Nanobody design against a Rhodospirillaceae DUF6898 protein

Target, a DUF6898 domain-containing protein from a Rhodospirillaceae bacterium: MARNTRPGRGSQRGSGASYLVEFQVIGASVKVSAIDPVSLLEVSIVGPASASEAELSRLAVRKLEYMLRKKAAPPDTRPGIKV

Starting nanobody: QVQLVESGGGLVQAGDSLRLSCAASGRISGIYIAAWFRQAPGKEREFVAAIRWDGGTTYYADSVRGRFTISKDNAKNTVNLRMNSLKSEDTAIYYCAAKVLLGDDDDDDDVYKLYWGQGTQVTVSS

Modelled complex:
Amino acid sequence: MARNTRPGRGSQRGSGASYLVEFQVIGASVKVSAIDPVSLLEVSIVGPASASEAELSRLAVRKLEYMLRKKAAPPDTRPGIKV
Amino acid sequence: QVQLVESGGGLVQAGDSLRLSCAASGRISGIYIAAWFRQAPGKEREFVAAIRWDGGTTYYADSVRGRFTISKDNAKNTVNLRMNSLKSEDTAIYYCAAKVLLGDDDDDDDVYKLYWGQGTQVTVSS
């Protein structure tokens, strides 16, 4: 975690098309959530609150990337979307 | 099948506020996450904000953080976007999107489908 942890923090990486990561401390644990803002695929992991934020973020993002590959291409049925 | 219908768009002046609503209807067992996207003419569609239904975790694009607030109404399957301090750069068609569970007894293996609304135009004049 680069700075303060709080719910609803927003984007963490890259040029706006990157994943967004959110941290929430729950007792001795922290729930780390990551979302792909293109597909809206969202994952969470739980780790000890004493663990490195950077490592937990990395694990959440790796889980997200794995799930994105596993689910294949997301369909988009919205009218008017251009390729 | 699920339908998402946006409302609340319009023409406003810079500095004004506007509230968008998106109602989800149909055979819905649950909503996992709902979001707003926007697309200006000649530009790529971009993420604006999202809210996870369980727990209410919110996410915002940097360009709208502090000005826009996403919220939900669980009873009505509705997601809202309050847009304050609007700028000309916010002019776009705003689309609602949601990942939805269908049916009565869905499980998590095959479970969420992504649906999109038709969009509502927001125009911010100087």
């Amino acid at each position: 975690m680069a700075r303060n942890t709080r719910p609803g923090r927003g984007s963490q990486r890259g040029s706006g098309a990157s994943y967004l990561v959110e941290f929430q401390v729950i007792g001795a644990s922290v729930k780390v959530s990551a979302i792909d803002p293109v597909s809206l695929l969202e994952v969470s992991i739980v780790g000890p609150a004493s663990a490195s934020e950077a490592e937990l973020s990395r694990l959440a993002v790796r889980k997200l990337e794995y799930m994105l590959r596993k689910k294949a291409a997301p369909p988009d049925t919205r009218p008017g979307i251009k390729v | 099948q699920v339908q998402l219908v946006e409302s609340g768009g319009g023409l406003v002046q810079a500095g004004d506020s506007l509230r968008l609503s998106c109602a989800a209807s149909g055979r819905i067992s649950g909503i996992y996450i709902a979001a707003w996207f926007r697309q200006a003419p000649g530009k790529e569609r971009e993420f604006v904000a999202a809210i996870r239904w369980d727990g209410g975790t919110t996410y915002y694009a940097d360009s709208v953080r502090g000005r826009f607030t996403i919220s939900k109404d669980n009873a009505k399957n509705t997601v809202n976007l309050r847009m304050n301090s609007l700028k000309s750069e916010d002019t776009a068609i705003y689309y609602c999107a949601a990942k939805v569970l269908l049916g009565d007894d869905d499980d998590d293996d095959d479970v969420y489908k992504l649906y999109w609304g038709q969009g509502t135009q927001v125009t911010v004049s100087s």

The site lay on the target's strands, around Leu20, Glu22, Ile35, Leu40 and Glu42, and included Pro37 in a loop. It combined hydrophobic side chains with acidic ones. All structures and binding effects here were computed, not measured. Numbering is sequential along each chain. Replacements were made in the nanobody, and each variant was built on and compared with the incumbent, the best design up to that point.

Variant 1. Ile33Leu in CDR1 was paired with Tyr59Lys in CDR2. Ile33 had rested against target Ile35 and Leu40, while Tyr59 had covered Leu20, Glu22 and Ile35 and hydrogen-bonded to Glu42. The variant behaved as a severely compromised binder in the prediction. No reliable binding mode emerged, and the two replacements could not be judged separately.

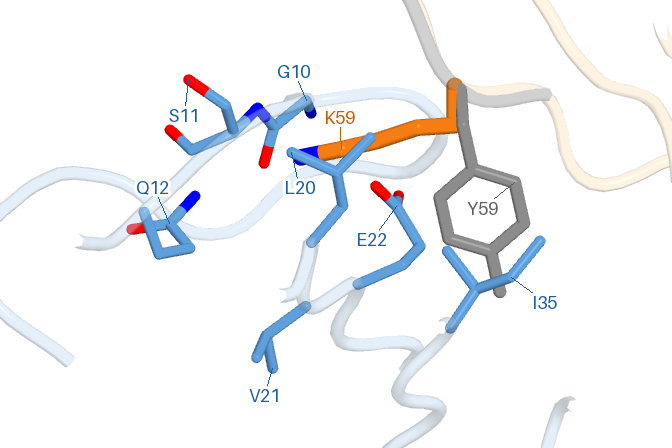
Tyr59Lys overlaid on the earlier pose near target Leu20, Glu22 and Ile35, with the old side chain gray, the new one orange and target residues blue. Only one of the repeated predictions is pictured each time, with dashes for its possible hydrogen bonds; the discussion ignores those that don't recur across predictions.

Variant 2. Tyr59Met changed only the ring that spanned target Leu20, Glu22 and Ile35. The predicted takeaway was that binding deteriorated sharply. The nanobody could not be placed with confidence, suggesting that a flexible hydrophobic chain was no substitute for a flat ring.

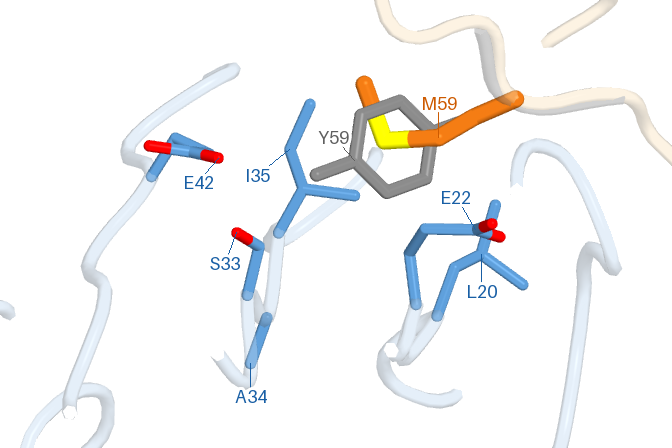
Tyr59Met overlaid on the earlier pose near target Leu20, Glu22, Ile35 and Glu42.

Variant 3. Thr57Tyr enlarged a CDR2 residue that had only grazed target Glu22. With it introduced, the computed verdict for binding was impairment. The tyrosine reached Glu22, Gln24 and Ser33 and hydrogen-bonded to the Phe23 backbone, added contacts that did not explain the decline.

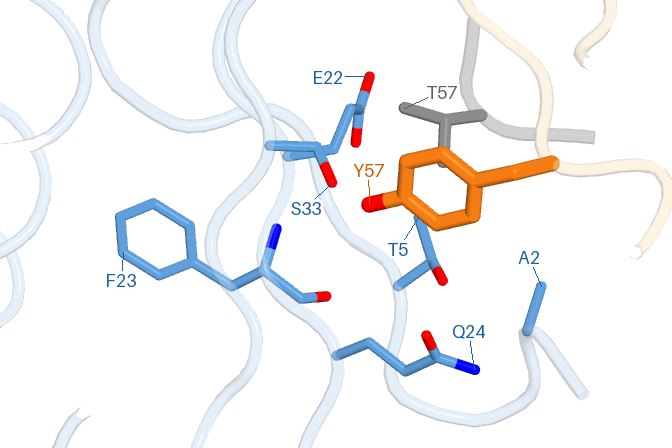
Thr57Tyr beside target Glu22, Phe23, Gln24 and Ser33.

Variant 4. Tyr32His in CDR1 came with Thr58Arg in CDR2. Tyr32 had hydrogen-bonded to the backbone of target Glu42, and Thr58 had brushed Glu22. The pair tended to improve modelled binding and became the incumbent. His32 and Arg58 made only marginal contact with Glu42 and Glu22, respectively, so the gain had no clear cause and could not be assigned to either.

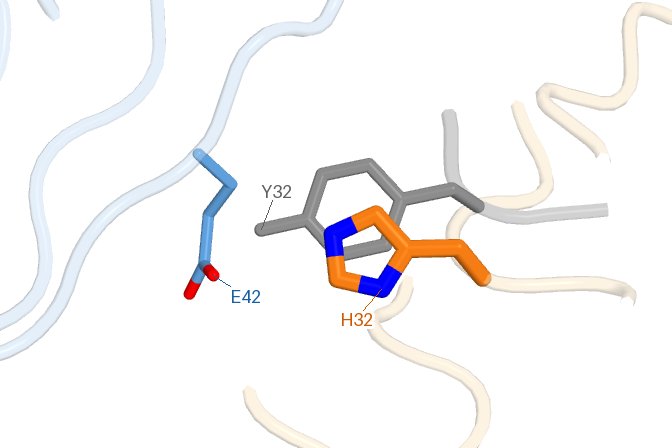
Tyr32His beside target Glu42.

Variant 5. Tyr59Phe removed the hydroxyl from a residue that now touched target Leu20, Glu22, Ser33, Ile35 and Glu42 and hydrogen-bonded to the last. The short version was likely no change in predicted binding, and Tyr59 stayed. Phenylalanine lost the hydrogen bond but kept the packing and added Ala34, while nanobody Asp62 gained a salt bridge to target Arg9. The ring apparently mattered more than its hydroxyl.

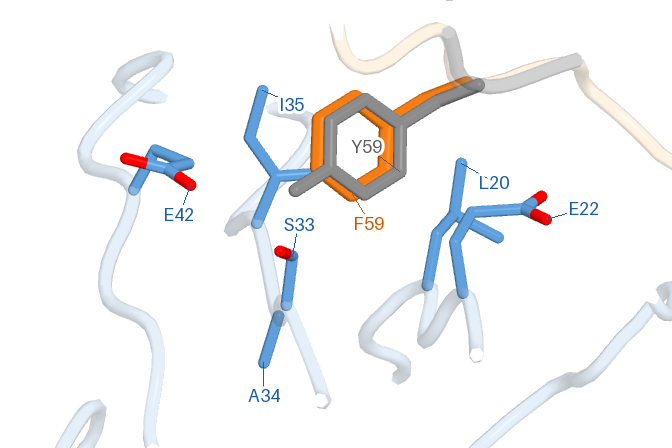
Tyr59Phe among target Leu20, Glu22, Ser33, Ala34, Ile35 and Glu42.

Variant 6. Arg52Pro in CDR2 accompanied Asp109Ser in CDR3. Arg52 had formed a salt bridge with target Glu42, close to the similarly charged Lys31, and Asp109 had formed one with Lys70. Benchmarked against the incumbent, the variant ranked lower for predicted binding. Pro52 scarcely reached Glu42 and Ser109 had no lasting partner. Losing either bridge, or constraining the backbone with proline, could have been responsible.

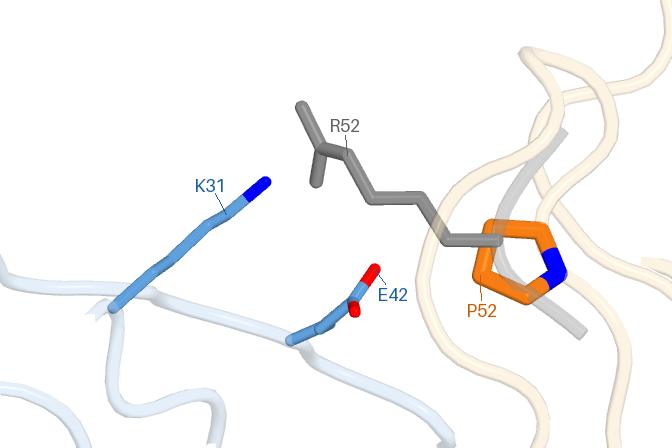
Arg52Pro near target Lys31 and Glu42.

Variant 7. Ile33Leu, alone this time, altered a side chain lying against target Ile35, Leu40 and Glu42. The variant behaved as a much poorer binder in the model. Leucine kept both hydrophobic partners but lost Glu42. Since the two residues are isomers, shape was the likely issue: isoleucine branches at the beta carbon, nearer the backbone.

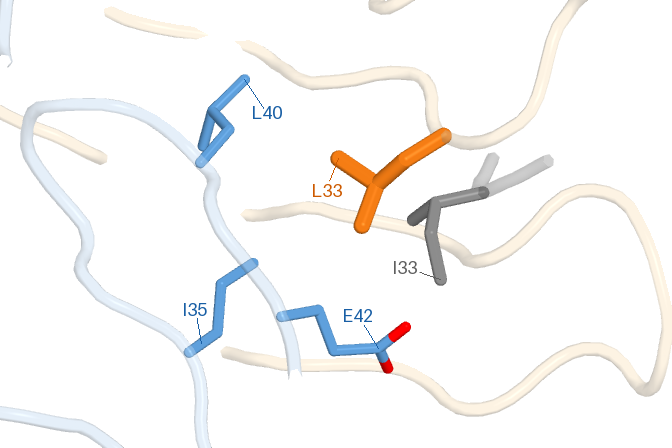
Ile33Leu beside target Ile35, Leu40 and Glu42.

Variant 8. Ile33Tyr and Tyr59Trp enlarged two residues that both contacted target Ile35 and Glu42. The takeaway was that computed binding deteriorated. Tyr33 and Trp59 hydrogen-bonded to the backbones of Leu40 and Val21, respectively, but the nanobody shifted, and its Ala35 and Phe47 left Leu40. The combined bulk may have prevented the original seating.

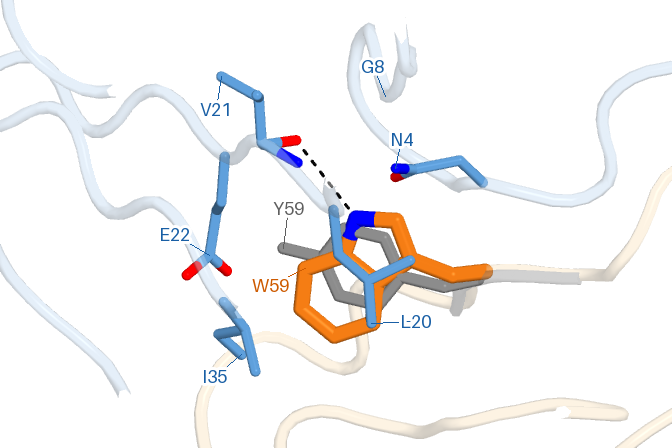
Tyr59Trp near target Leu20, Val21, Glu22 and Ile35, with the old binder overlaid on the new pose.

Variant 9. Asp109Thr removed the charge that had paired with target Lys70. The predicted verdict for binding was no change, and Asp109 stayed. Threonine found no consistent partner, so that salt bridge seemed dispensable. This pointed toward Arg52Pro as the costlier part of variant 6.

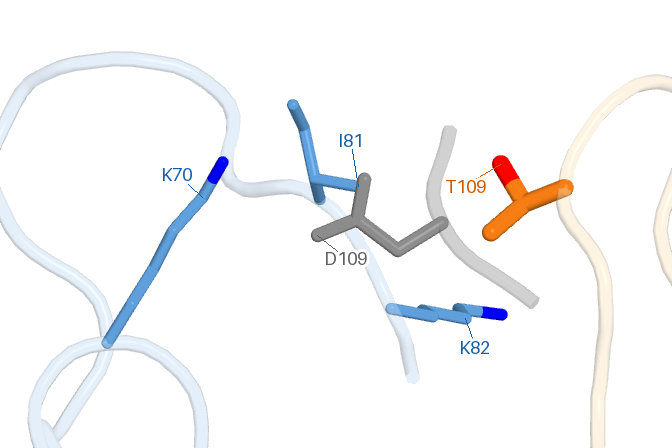
Asp109Thr near target Lys70, Ile81 and Lys82.

Variant 10. Arg52Glu reversed the charge of the residue bridging to target Glu42. This replacement tended to worsen modelled binding greatly. Glu52 sat against Glu42, and nanobody Tyr59 lost both its hydrogen bond and its packing there. Repulsion between the carboxylates probably compounded the loss of the salt bridge.

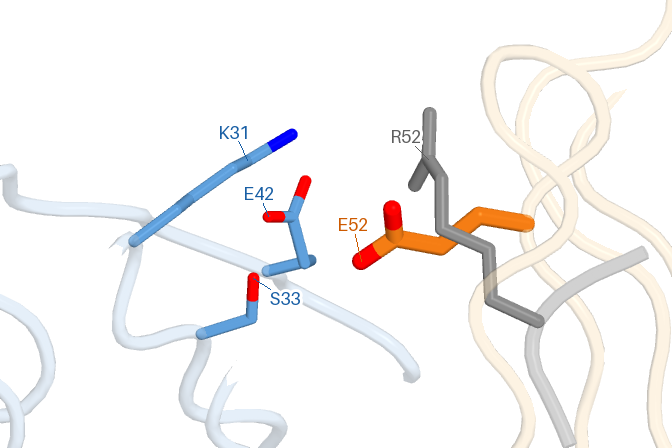
Arg52Glu near target Lys31, Ser33 and Glu42.

Variant 11. Ala35Phe put a ring where a CDR1 methyl group had met target Leu40. In short, the prediction was likely worse binding. Phenylalanine still touched Leu40, but the nanobody bound in a different pose, suggesting that the original arrangement had no room for it.

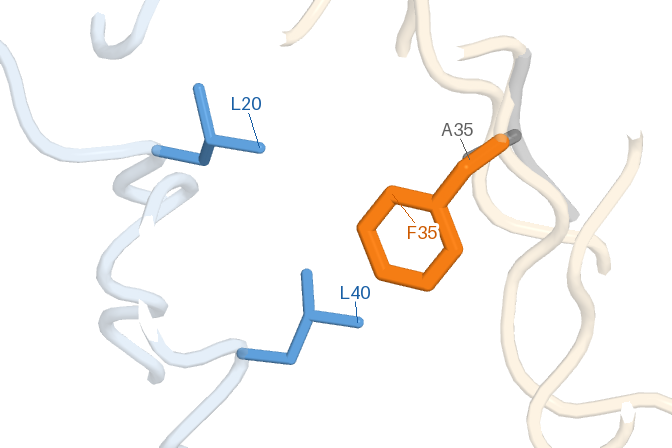
Ala35Phe near target Leu20 and Leu40, with the old binder overlaid on the new pose.

Variant 12. Lys99Arg changed a CDR3 residue that had lain against target Leu40 and hydrogen-bonded to the Ser39 backbone. The variant ranked above the incumbent for computed binding and succeeded it. Arginine contacted both Leu40 and Leu41, and nanobody Leu114 also met Leu40. Broader coverage of the leucines plausibly outweighed the missing hydrogen bond and the nearby positive charge of target Lys71.

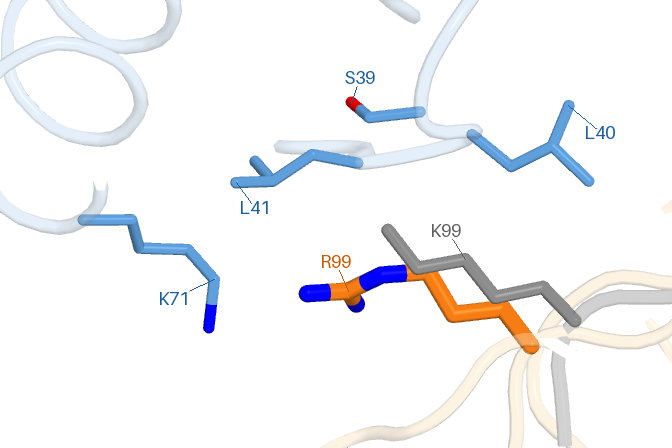
Lys99Arg among target Ser39, Leu40, Leu41 and Lys71.

Variant 13. Ile33Thr placed a smaller, polar residue where isoleucine had touched target Ile35, Leu40 and Glu42. The variant behaved as an improved binder in the prediction and became the incumbent. Thr33 gave up that packing for a hydrogen bond to the Leu40 backbone, while nanobody His32 and Arg52 each gained one to the Glu42 backbone. Threonine kept the beta branch, and its smaller size may have let its neighbours approach the target strand.

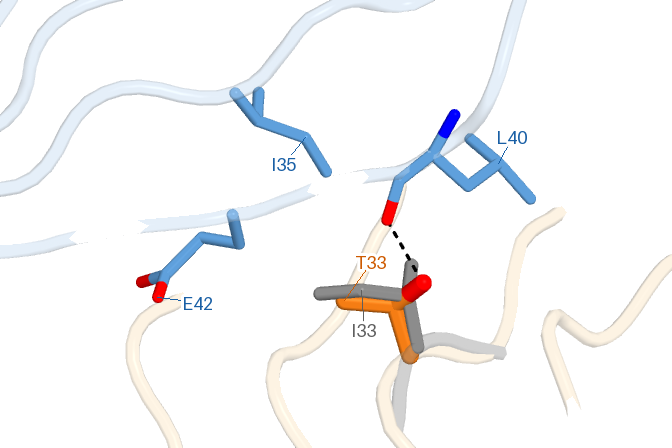
Ile33Thr beside target Ile35, Leu40 and Glu42, with the old binder overlaid on the new pose.

Variant 14. Tyr59Pro removed the aromatic side chain stretching from target Leu20 to Glu42. The takeaway was a steep fall in predicted binding. No dependable complex was found. Proline could not cover that surface and may also have distorted the nanobody's backbone.

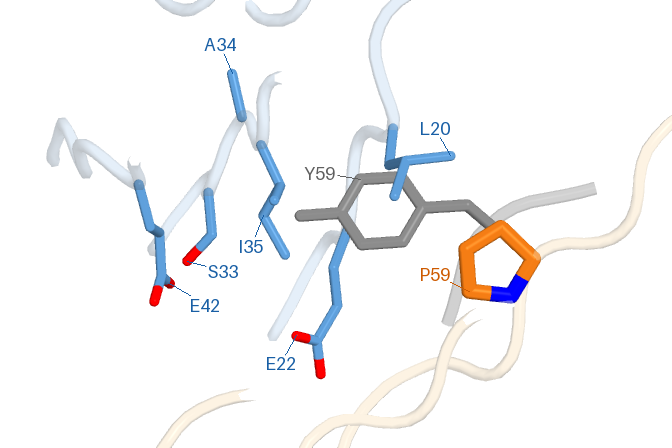
Tyr59Pro overlaid near target Leu20, Glu22, Ile35 and Glu42.

Variant 15. Ala50Val was combined with Tyr59Asn in CDR2. Ala50 had just reached target Ile35, part of the surface under Tyr59. The computed verdict for binding was severe impairment, and the pose was left uncertain. Losing the ring was a plausible cause, but valine's own effect remained unknown.

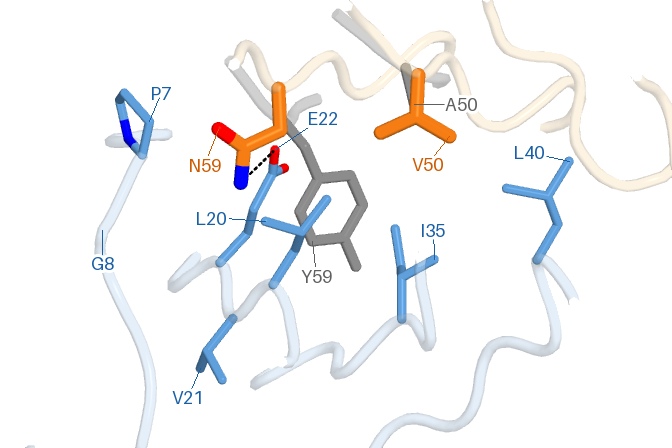
Tyr59Asn and Ala50Val near target Leu20, Glu22, Ile35 and Leu40.

Variant 16. Tyr59Asn was paired with Asp108Leu in CDR3. Tyr59 had made its usual contacts around target Ile35, and Asp108 had leaned on Lys82. The combination tended to worsen modelled binding drastically, again without a trustworthy pose. The shared Tyr59Asn was the simplest explanation for both results, although it was never tested alone.

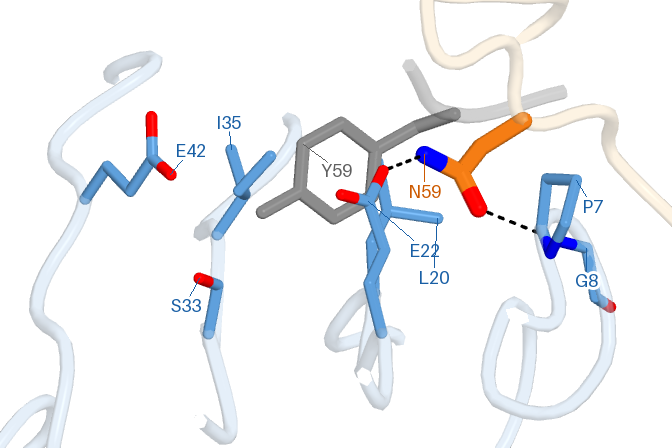
Tyr59Asn near target Leu20, Glu22, Ile35 and Glu42.

Variant 17. Arg58Leu removed a charge that had been only marginally in touch with target Glu22. The short version was that predicted binding likely held steady, and Arg58 stayed. Leucine made equally little contact, suggesting that this position did not need a positive charge.

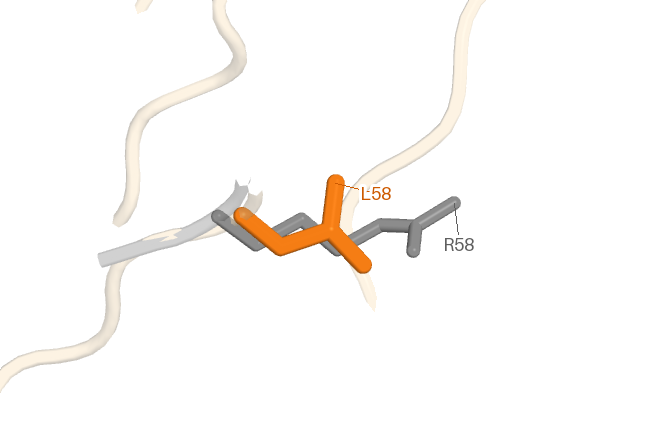
Arg58Leu, with no target residue close enough to be drawn.

Variant 18. Thr33Glu lengthened and charged the residue hydrogen-bonded to the backbone of target Leu40. Against the incumbent, the variant ranked far lower for predicted binding, with no convincing placement. Glutamate lacked the beta branch and would probably have brought a negative charge close to target Glu42.

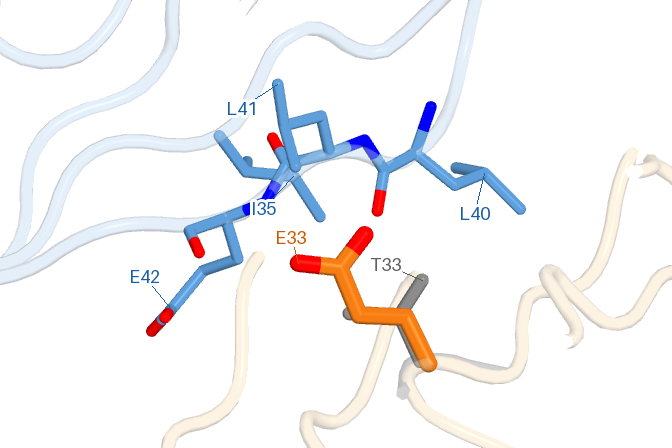
Thr33Glu overlaid on the earlier pose near target Ile35, Leu40, Leu41 and Glu42.

The best design overall was variant 13, carrying Tyr32His, Ile33Thr, Thr58Arg and Lys99Arg. Its predicted binding was far better than that of the starting nanobody, and its interface was modelled with confidence.

Final nanobody: QVQLVESGGGLVQAGDSLRLSCAASGRISGIHTAAWFRQAPGKEREFVAAIRWDGGTRYYADSVRGRFTISKDNAKNTVNLRMNSLKSEDTAIYYCAARVLLGDDDDDDDVYKLYWGQGTQVTVSS

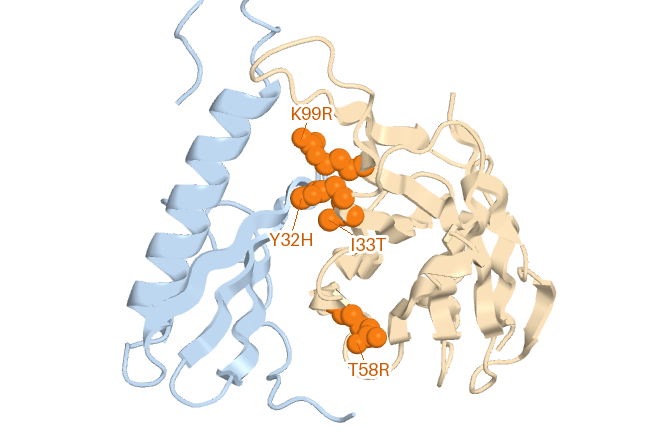
The final complex, with the target pale blue, the nanobody pale orange and the side chains that differ from the start shown as orange spheres.

The predictions favored a binder that covered the target's hydrophobic patch and hydrogen-bonded to the backbone from Ser39 to Glu42. Nanobody position 59 needed a tyrosine or phenylalanine ring across target Leu20, Glu22 and Ile35. Position 52 did best with arginine, paired with Glu42, whose backbone His32 also engaged. Position 33 preferred a beta-branched residue, threonine above isoleucine. Arginine at 99 covered Leu40 and Leu41 and, in the final model, also bonded to the Ser39 backbone. Ala35, Phe37 and Leu114 gathered around Leu40, while Phe47 met Leu20 and Pro37. Positions 58 and 109 appeared tolerant. The predictions disfavored removing the ring at 59, placing acids at 33 or 52 near Glu42, using leucine at 33, and adding aromatic bulk at 35 or 57.